# Single-residue variants of a minibinder against bacterial ribosomal protein uL5

Target, large ribosomal subunit protein uL5: MNNLLKQYREKIAPALMANFEYKNKMAVPNLNKIVINVGVGQALKDKEFIEAVVKTLERITGQRPVKTLAKKAISNFKIREGQIIGVMVTLRGAMMWDFVEKLVKITLPRVRDFRGISPKSFDKKGSYSLGLKEYICFPEISQDEVERLHGLQVNVVTTARTEAEGRALLTELGFPFKTEENK

Starting binder, 93 residues: DDDDENDPQFRKGELLIIILKIIALILAEKYGASEEQIEEVLNEFNRLMDYLKFEHEEYKEEHGNFDGFYEQLLKDVNFEMFMKDIMKIILRQ

Predicted structure:
């Protein structure tokens, strides 16, 4: 169905199993979910911009995002109308695989002056955090429709146990970590 | 699909994992495992459950049904070795 998922099943998982010498197939690292977040704290007074961010994320992912609210944690402003500080979407299953394939094969290569993504943004459990400065790199987005550029955060949650396993998984999936320049 | 989660073959795998998890937690208490060791044990069972869900969905894609899924799971996963690894976590000094 999805080409990247097919490659994971047929080539990547077996390669990871051999490389790390796993004894149980369940130990092979896999993608769990993708969490995409856009902070909109500066746009508290511009509800139309927040709605544009919602539409943008829905177009990019195919899934309606959720607005995240501030709950009295920081209140130097008098307006208490469910202050929206972020827009978030969580992708699993087929939508996750479709997004990752698009991210790796289309979006990341379109980044201006792209030199590779940092290999240092793994946590200890092998999940990865990627910041994109401009969402315009996604093919669903027309430059004519961009009213205000903003970044987005992509969190790739894996079932890995270590940074090394997570790196190997994402490398096999085609994430463009650049090796000779990365250390 | 909710229907996939109600599949008897999936439920057999789920039940096995739950039983092993209960045994592991009883043993963790018996041997005085720390909260950190218990969390590590629970994380391993979460990974096993994630594996079950992924393989169950993939089995349907490959075969068009779930016939034989539980038998294939028992072939693909060495649960005895998994539990030995769990015990290494519990008994780590």
């Amino acid at each position: 169905m999805n080409n990247l998922l097919k490659q994971y099943r047929e080539k990547i998982a077996p390669a990871l199993m051999a490389n790390f010498e796993y004894k149980n197939k369940m130990a092979v690292p896999n993608l769990n979910k993708i969490v995409i977040n856009v902070g909109v704290g500066q746009a508290l007074k511009d509800k139309e911009f927040i709605e544009a961010v919602v539409k943008t994320l829905e177009r990019i992912t195919g899934q309606r995002p959720v607005k995240t609210l501030a709950k009295k944690a920081i209140s130097n402003f008098k307006i208490r109308e469910g202050q929206i500080i972020g827009v978030m979407v969580t992708l699993r299953g087929a939508m996750m695989w479709d997004f990752v394939e698009k991210l790796v094969k289309i979006t990341l290569p379109r980044v201006r002056d792209f030199r590779g993504i940092s290999p240092k943004s793994f946590d200890k459990k092998g999940s990865y955090s990627l910041g994109l400065k401009e969402y315009i790199c996604f093919p669903e987005i027309s430059q004519d429709e961009v009213e205000r550029l903003h970044g987005l955060q992509v969190n790739v949650v894996t079932t890995a146990r270590t940074e090394a396993e997570g790196r190997a998984l994402l490398t096999e999936l085609g994430f463009p970590f650049k090796t000779e320049e990365n250390k | 699909d909710d229907d996939d989660e109600n599949d008897p073959q999936f439920r057999k795998g789920e039940l096995l994992i739950i039983i092993l998890k209960i045994i592991a937690l009883i043993l963790a208490e018996k041997y005085g495992a720390s909260e950190e060791q218990i969390e590590e044990v629970l994380n391993e069972f979460n990974r096993l459950m994630d594996y079950l869900k992924f393989e169950h969905e993939e089995y349907k894609e490959e075969h068009g049904n779930f016939d034989g899924f539980y038998e294939q799971l028992l072939k693909d996963v060495n649960f005895e070795m998994f539990m030995k690894d769990i015990m290494k976590i519990i008994l780590r000094q």

The site combines helices and loops of uL5. In the starting design, binder helix 3 runs from target Arg161, past Lys25 and Met26, to Leu5, Tyr8 and Arg9. Binder helices 4 and 5 and the loop between them meet the target stretch from Lys23 to Met26. All structures and outcomes here are computed predictions, with no laboratory measurement behind them. Each round makes one edit to the template, meaning the best binder design so far.

Round 1. Y51A removes the ring of Tyr51 in helix 3, which rests against target Lys25 and Met26. In terms of predicted binding, this is a large step backward, and the template stands. The variant cannot be placed reliably on the target. A methyl group is probably too small to cover the surface that the ring occupies.

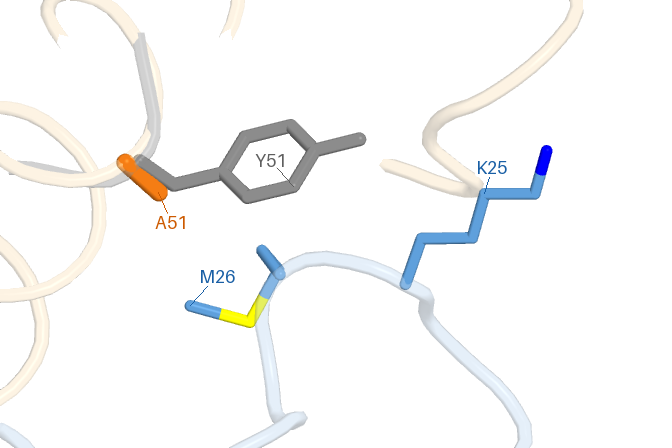
Y51A laid onto the template's pose, with the old side chain in gray, the new one in orange, and target Lys25 and Met26 in blue. Dashes in these pictures mark polar contacts in a single prediction; a bond that most other predictions lack is treated as absent in the text.

Round 2. E44D shortens Glu44 in helix 3, the salt-bridge partner of target Arg161. The variant is predicted to bind worse and is dropped. No dependable binding arrangement emerges. Since the charge is conserved, the likely problem is reach, as aspartate holds its carboxylate one methylene closer to the backbone.

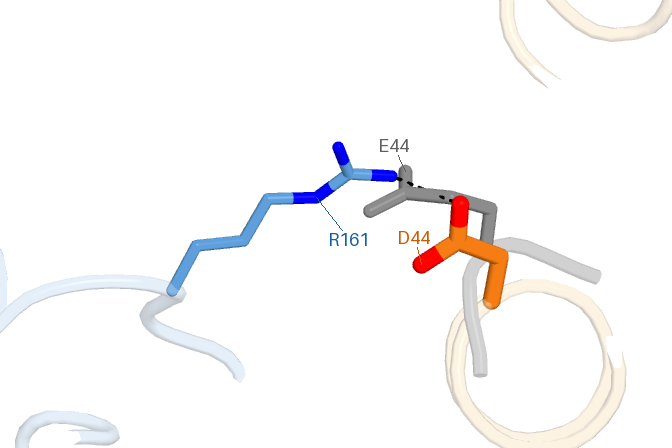
E44D, shown with target Arg161.

Round 3. N78Y places an aromatic ring in the loop between helices 4 and 5, where Asn78 makes a backbone hydrogen bond to target Asn24. The edit greatly weakens the modelled interaction and is discarded. The binder's position becomes uncertain, perhaps because this loop cannot accommodate so bulky a side chain.

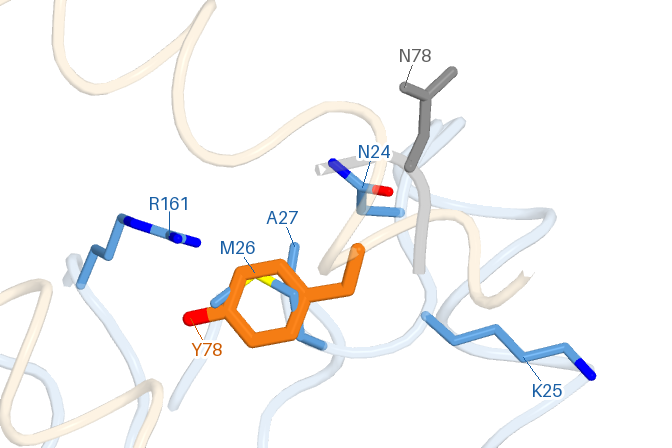
N78Y laid onto the template's pose, with target Asn24 to Ala27 and Arg161.

Round 4. N78D exchanges amide for carboxylate at the same loop position, opposite target Asn24. For predicted binding this is neither a gain nor a loss, so the template keeps Asn78. Aspartate preserves the backbone hydrogen bond, suggesting that shape matters more here than charge.

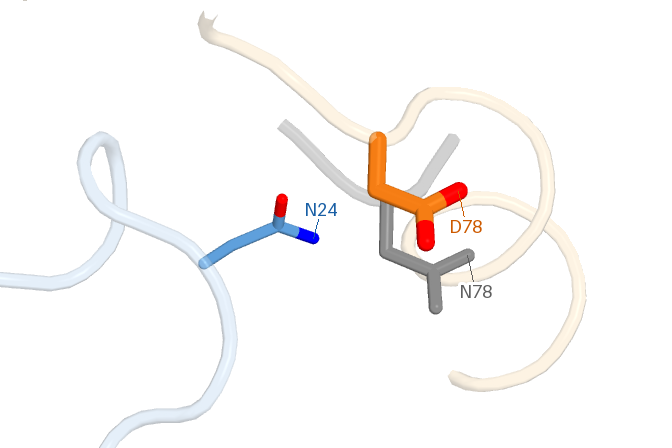
N78D, shown with target Asn24.

Round 5. D50V replaces Asp50 in helix 3, which only grazes target Asn32 and Thr159. The variant is expected to bind better and becomes the template. Val50 sits against both target residues, although binder Glu58 loses contact with target Leu5. A small nonpolar group probably fits this uncharged patch better than a carboxylate, which is costly to remove from water.

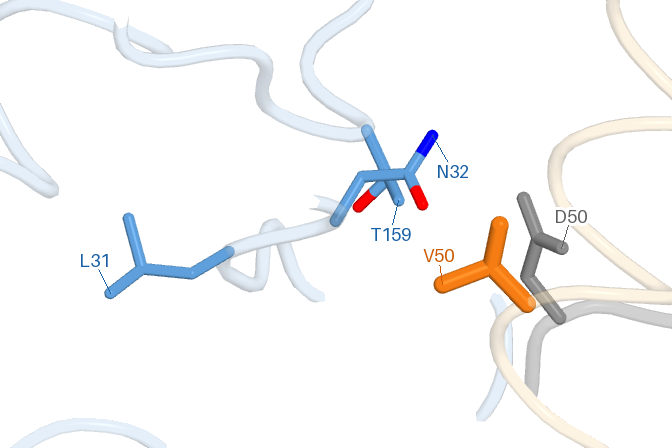
D50V, shown with target Leu31, Asn32 and Thr159.

Round 6. N78V puts a β-branched residue in place of binder Asn78, the hydrogen-bond partner of target Asn24. The edit weakens the computed interaction and is not kept. Val78 touches target Met26, but the backbone hydrogen bond disappears, as does the contact between binder Leu48 and that methionine. Asparagine and aspartate may support a loop conformation that valine and tyrosine adopt less readily.

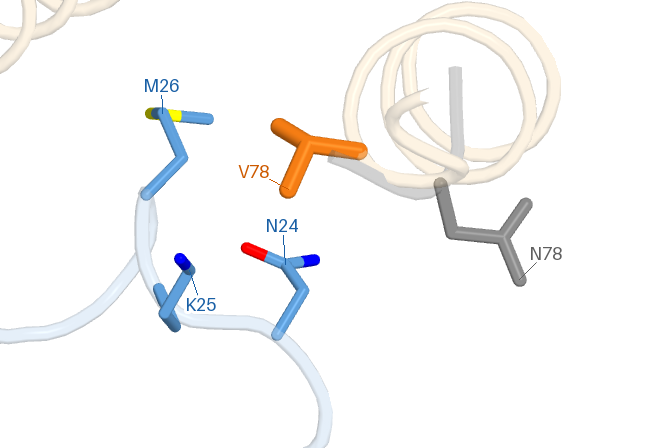
N78V, shown with target Asn24, Lys25 and Met26.

Round 7. L48M substitutes a more flexible side chain for Leu48 in helix 3, which lies against target Met26. In terms of predicted binding, the variant is about level with the template, which retains leucine. Met48 makes the same contact, so either of these similarly sized nonpolar residues appears to serve.

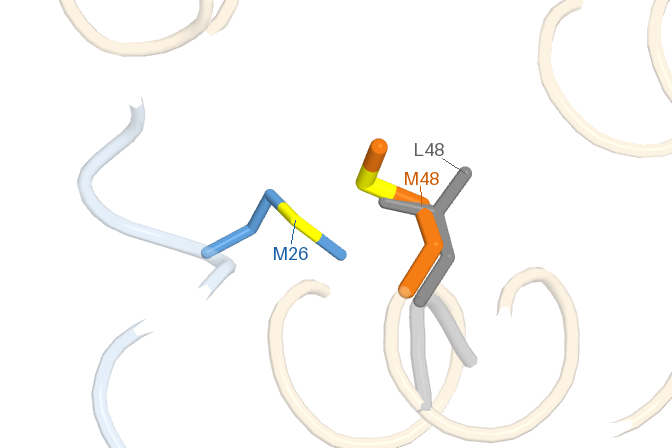
L48M, shown with target Met26.

Round 8. Y51D introduces an acid where binder Tyr51 covers target Lys25 and Met26. The variant is predicted to bind far worse and is dropped. It has no well-defined placement, despite the possibility of pairing with the lysine. Together with Y51A, this suggests that the position needs a broad packing surface for which charge is no substitute.

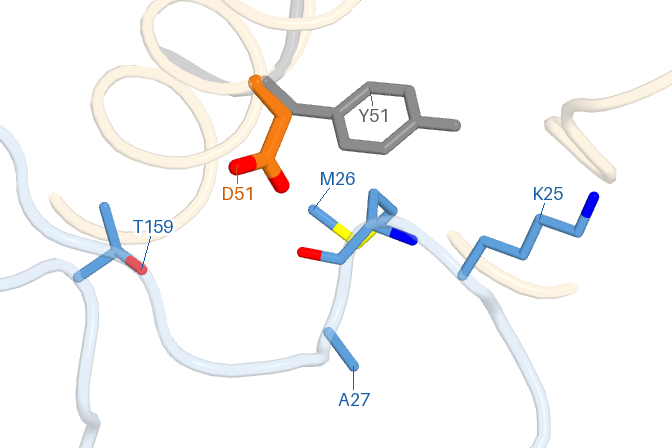
Y51D laid onto the template's pose, with target Lys25, Met26, Ala27 and Thr159.

Round 9. E58Y replaces Glu58 in helix 3, which lies along target Arg9 and forms a salt bridge with it. The edit greatly strengthens the modelled interaction and joins D50V in the template. Tyr58 contacts target Met1 and Arg9 and hydrogen-bonds to target Glu10. Binder Glu55 now meets Arg9 and takes over the salt bridge, while binder Glu62 comes near the like-charged Glu10. The gain plausibly comes from adding a ring and a hydrogen bond while leaving the arginine paired.

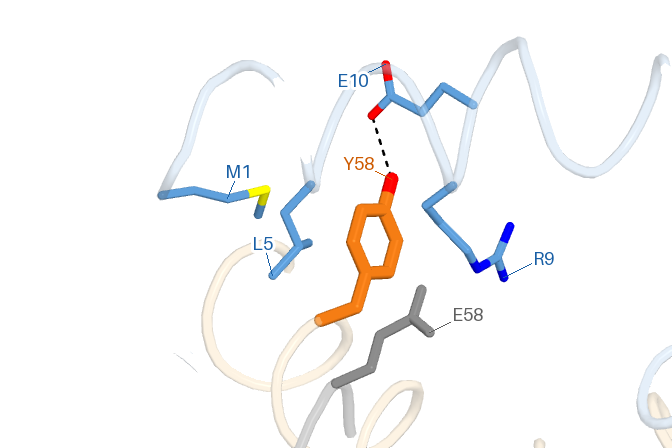
E58Y, shown with target Met1, Leu5, Arg9 and Glu10.

Round 10. E62R reverses the charge of Glu62 in helix 3, which touches target Met1 and sits near target Glu10. For predicted binding this is a large setback, and the template is unchanged. Arg62 finds no lasting partner. Binder Glu55 loses its packing and salt bridge with target Arg9, and binder Tyr58 leaves Met1, although binder Phe54 gains target Asn30. Disturbing these neighbouring contacts seems to outweigh any relief of repulsion.

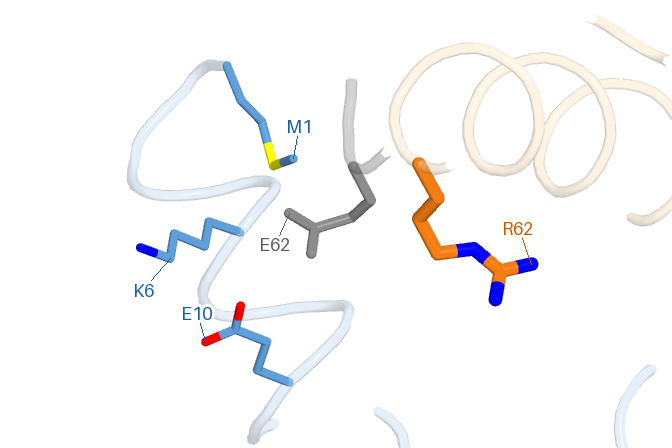
E62R, shown with target Met1, Lys6 and Glu10.

Round 11. E57K reverses the charge of Glu57 in helix 3, which is in marginal contact with target Leu5, Gly93 and Ala94. The variant is expected to bind worse and is set aside. Lys57 makes no consistent contact, though binder Tyr58 now reaches target Leu5. This uncharged patch probably offers an ammonium group nothing to pair with.

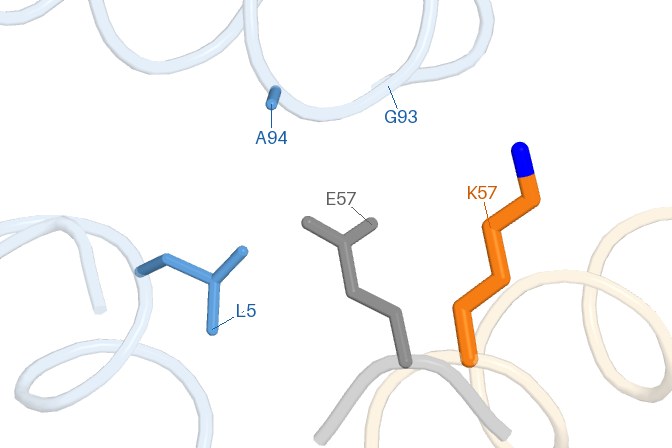
E57K, shown with target Leu5, Gly93 and Ala94.

Round 12. E62G removes the side chain of binder Glu62 from beside target Met1 and Glu10. The edit weakens the computed interaction, so glutamate stays. Gly62 has no stable contact with the target, while binder Phe54 again picks up target Asn30. Both replacements at position 62 give up its contact with Met1, which may be worth more than the nearby like charge costs. Glycine may also loosen the helix.

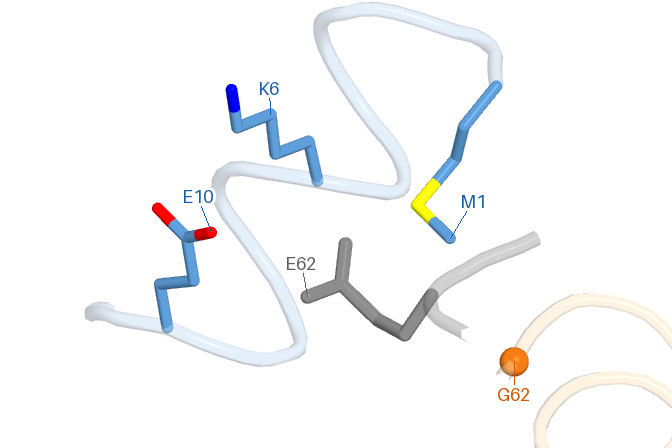
E62G, shown with target Met1, Lys6 and Glu10.

Round 13. F54L reduces the size of Phe54 in helix 3, whose ring nestles among target Leu5, Tyr8, Arg9 and Trp97. In terms of predicted binding, the variant falls far behind the template and is rejected. Leu54 contacts only target Asn30. Binder Glu55 no longer packs against Arg9, and binder Tyr58 loses its hydrogen bond to target Glu10. Leucine apparently cannot fill this partly aromatic pocket or hold the neighbouring residues in place.

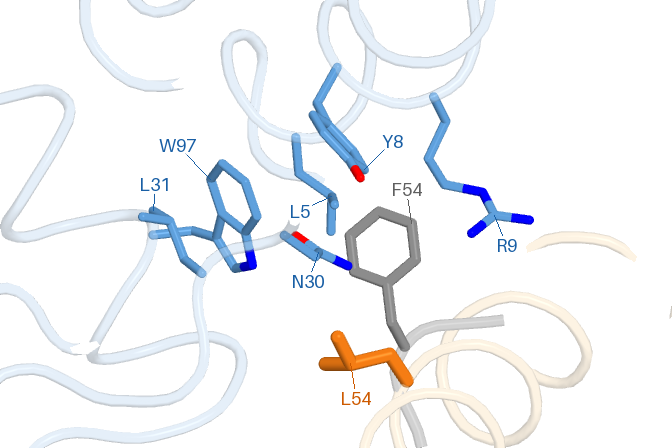
F54L, shown with target Leu5, Tyr8, Arg9, Asn30, Leu31 and Trp97.

Round 14. V50K puts a long, charged side chain where binder Val50 meets target Asn32 and Thr159. The variant is predicted to bind much worse and is dropped. Lys50 still touches both, and binder Tyr58 gains target Leu5. However, binder Arg47 and Glu55 lose their packing against target Thr159 and Arg9, respectively, and the Tyr58 hydrogen bond to target Glu10 breaks. With valine ahead of both aspartate and lysine, the position seems to prefer a compact, uncharged residue.

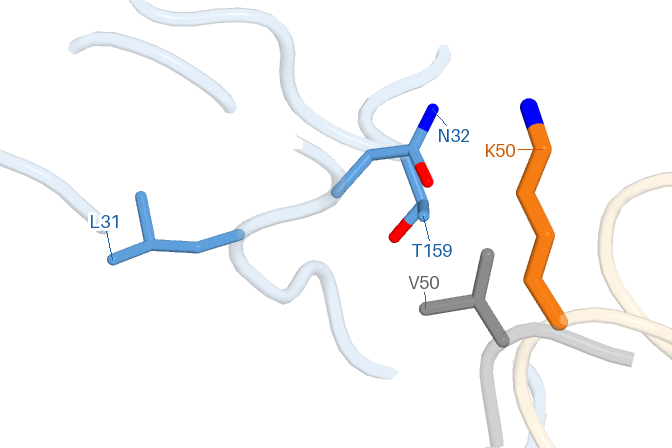
V50K, shown with target Leu31, Asn32 and Thr159.

Round 15. E57L substitutes a nonpolar side chain for binder Glu57, which just brushes target Leu5, Gly93 and Ala94. The edit strengthens the modelled interaction and is carried into the template. Leu57 settles against all three, while binder Phe54 gains target Asn30 and binder Tyr58 gains target Leu5. Leucine probably buries a hydrophobic patch that neither glutamate nor lysine engages well.

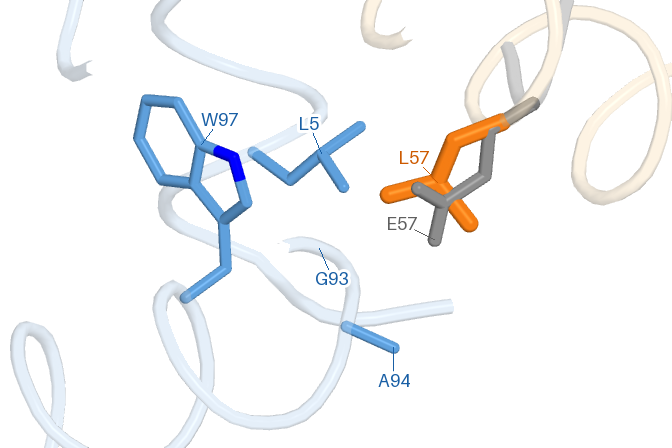
E57L, shown with target Leu5, Gly93, Ala94 and Trp97.

Round 16. E44L substitutes a nonpolar side chain for binder Glu44, which pairs with target Arg161. For predicted binding this is a large step backward, and the template keeps glutamate. The complex is too uncertain for contacts to be assigned. Read alongside E44D, the result suggests that this position needs both negative charge and sufficient length.

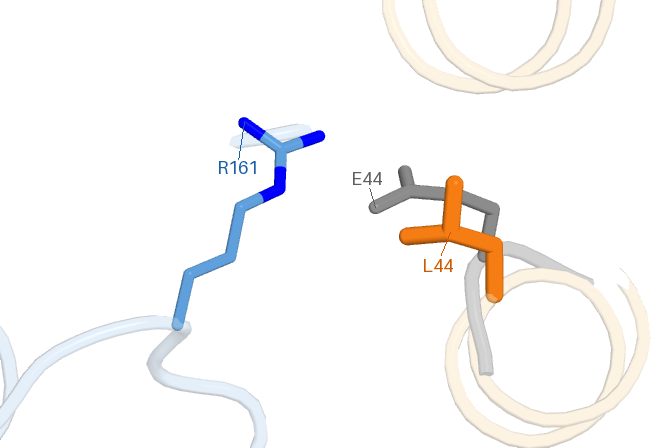
E44L laid onto the template's pose, with target Arg161.

Round 17. R47L replaces Arg47 in helix 3, which hydrogen-bonds to the backbone of target Thr159 and lies against both that residue and the like-charged target Arg161. The variant is expected to bind far worse and is discarded. Leu47 retains only the packing against Thr159. Binder Tyr58 and Asp76 also lose packing against target Glu10 and Lys25, respectively. Arginine's reach and hydrogen bond probably more than repay any repulsion.

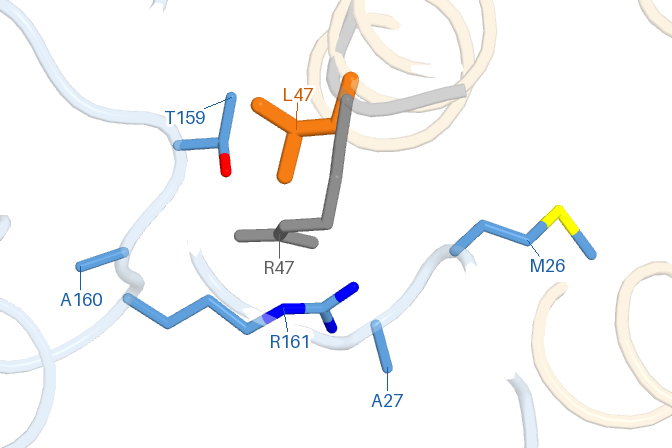
R47L, shown with target Met26, Ala27, Thr159, Ala160 and Arg161.

The best design overall carries D50V, E57L and E58Y, and is predicted to bind far better than the starting design, with a confidently modelled interface.

Final binder: DDDDENDPQFRKGELLIIILKIIALILAEKYGASEEQIEEVLNEFNRLMVYLKFEHLYYKEEHGNFDGFYEQLLKDVNFEMFMKDIMKIILRQ

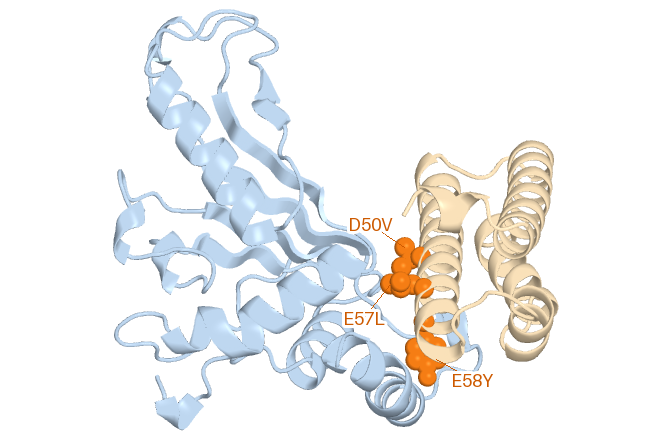
The final complex, with the target in pale blue, the binder in pale orange, and the side chains that differ from the start as orange spheres.

The predictions favor an interface carried mainly by binder helix 3, with aromatic residues at three positions. Tyr51 covers target Lys25 and Met26, Phe54 fills the pocket around target Tyr8 and Trp97, and Tyr58 lies against the target's N-terminal residues and hydrogen-bonds to Glu10. Beside these rings, aliphatic residues are preferred: Val50 against target Asn32 and Thr159, Leu57 against target Leu5, Gly93 and Ala94, and leucine or methionine at position 48 against target Met26.

Among the binder's polar positions, the predictions favor glutamate at 44 to reach target Arg161, arginine at 47 to bond to the backbone of target Thr159, glutamate at 62, and asparagine or aspartate at 78. Binder Glu55 and Asp76 form salt bridges with target Arg9 and Lys25, respectively, although no edit tests them directly. The changes to avoid, on these predictions, are smaller side chains at 44, 51 or 54, charges at 50 or 57, and bulky or β-branched residues at 78. A nearby like charge is not sufficient reason to replace a residue, since every edit tried at 47 and 62 lowers predicted binding.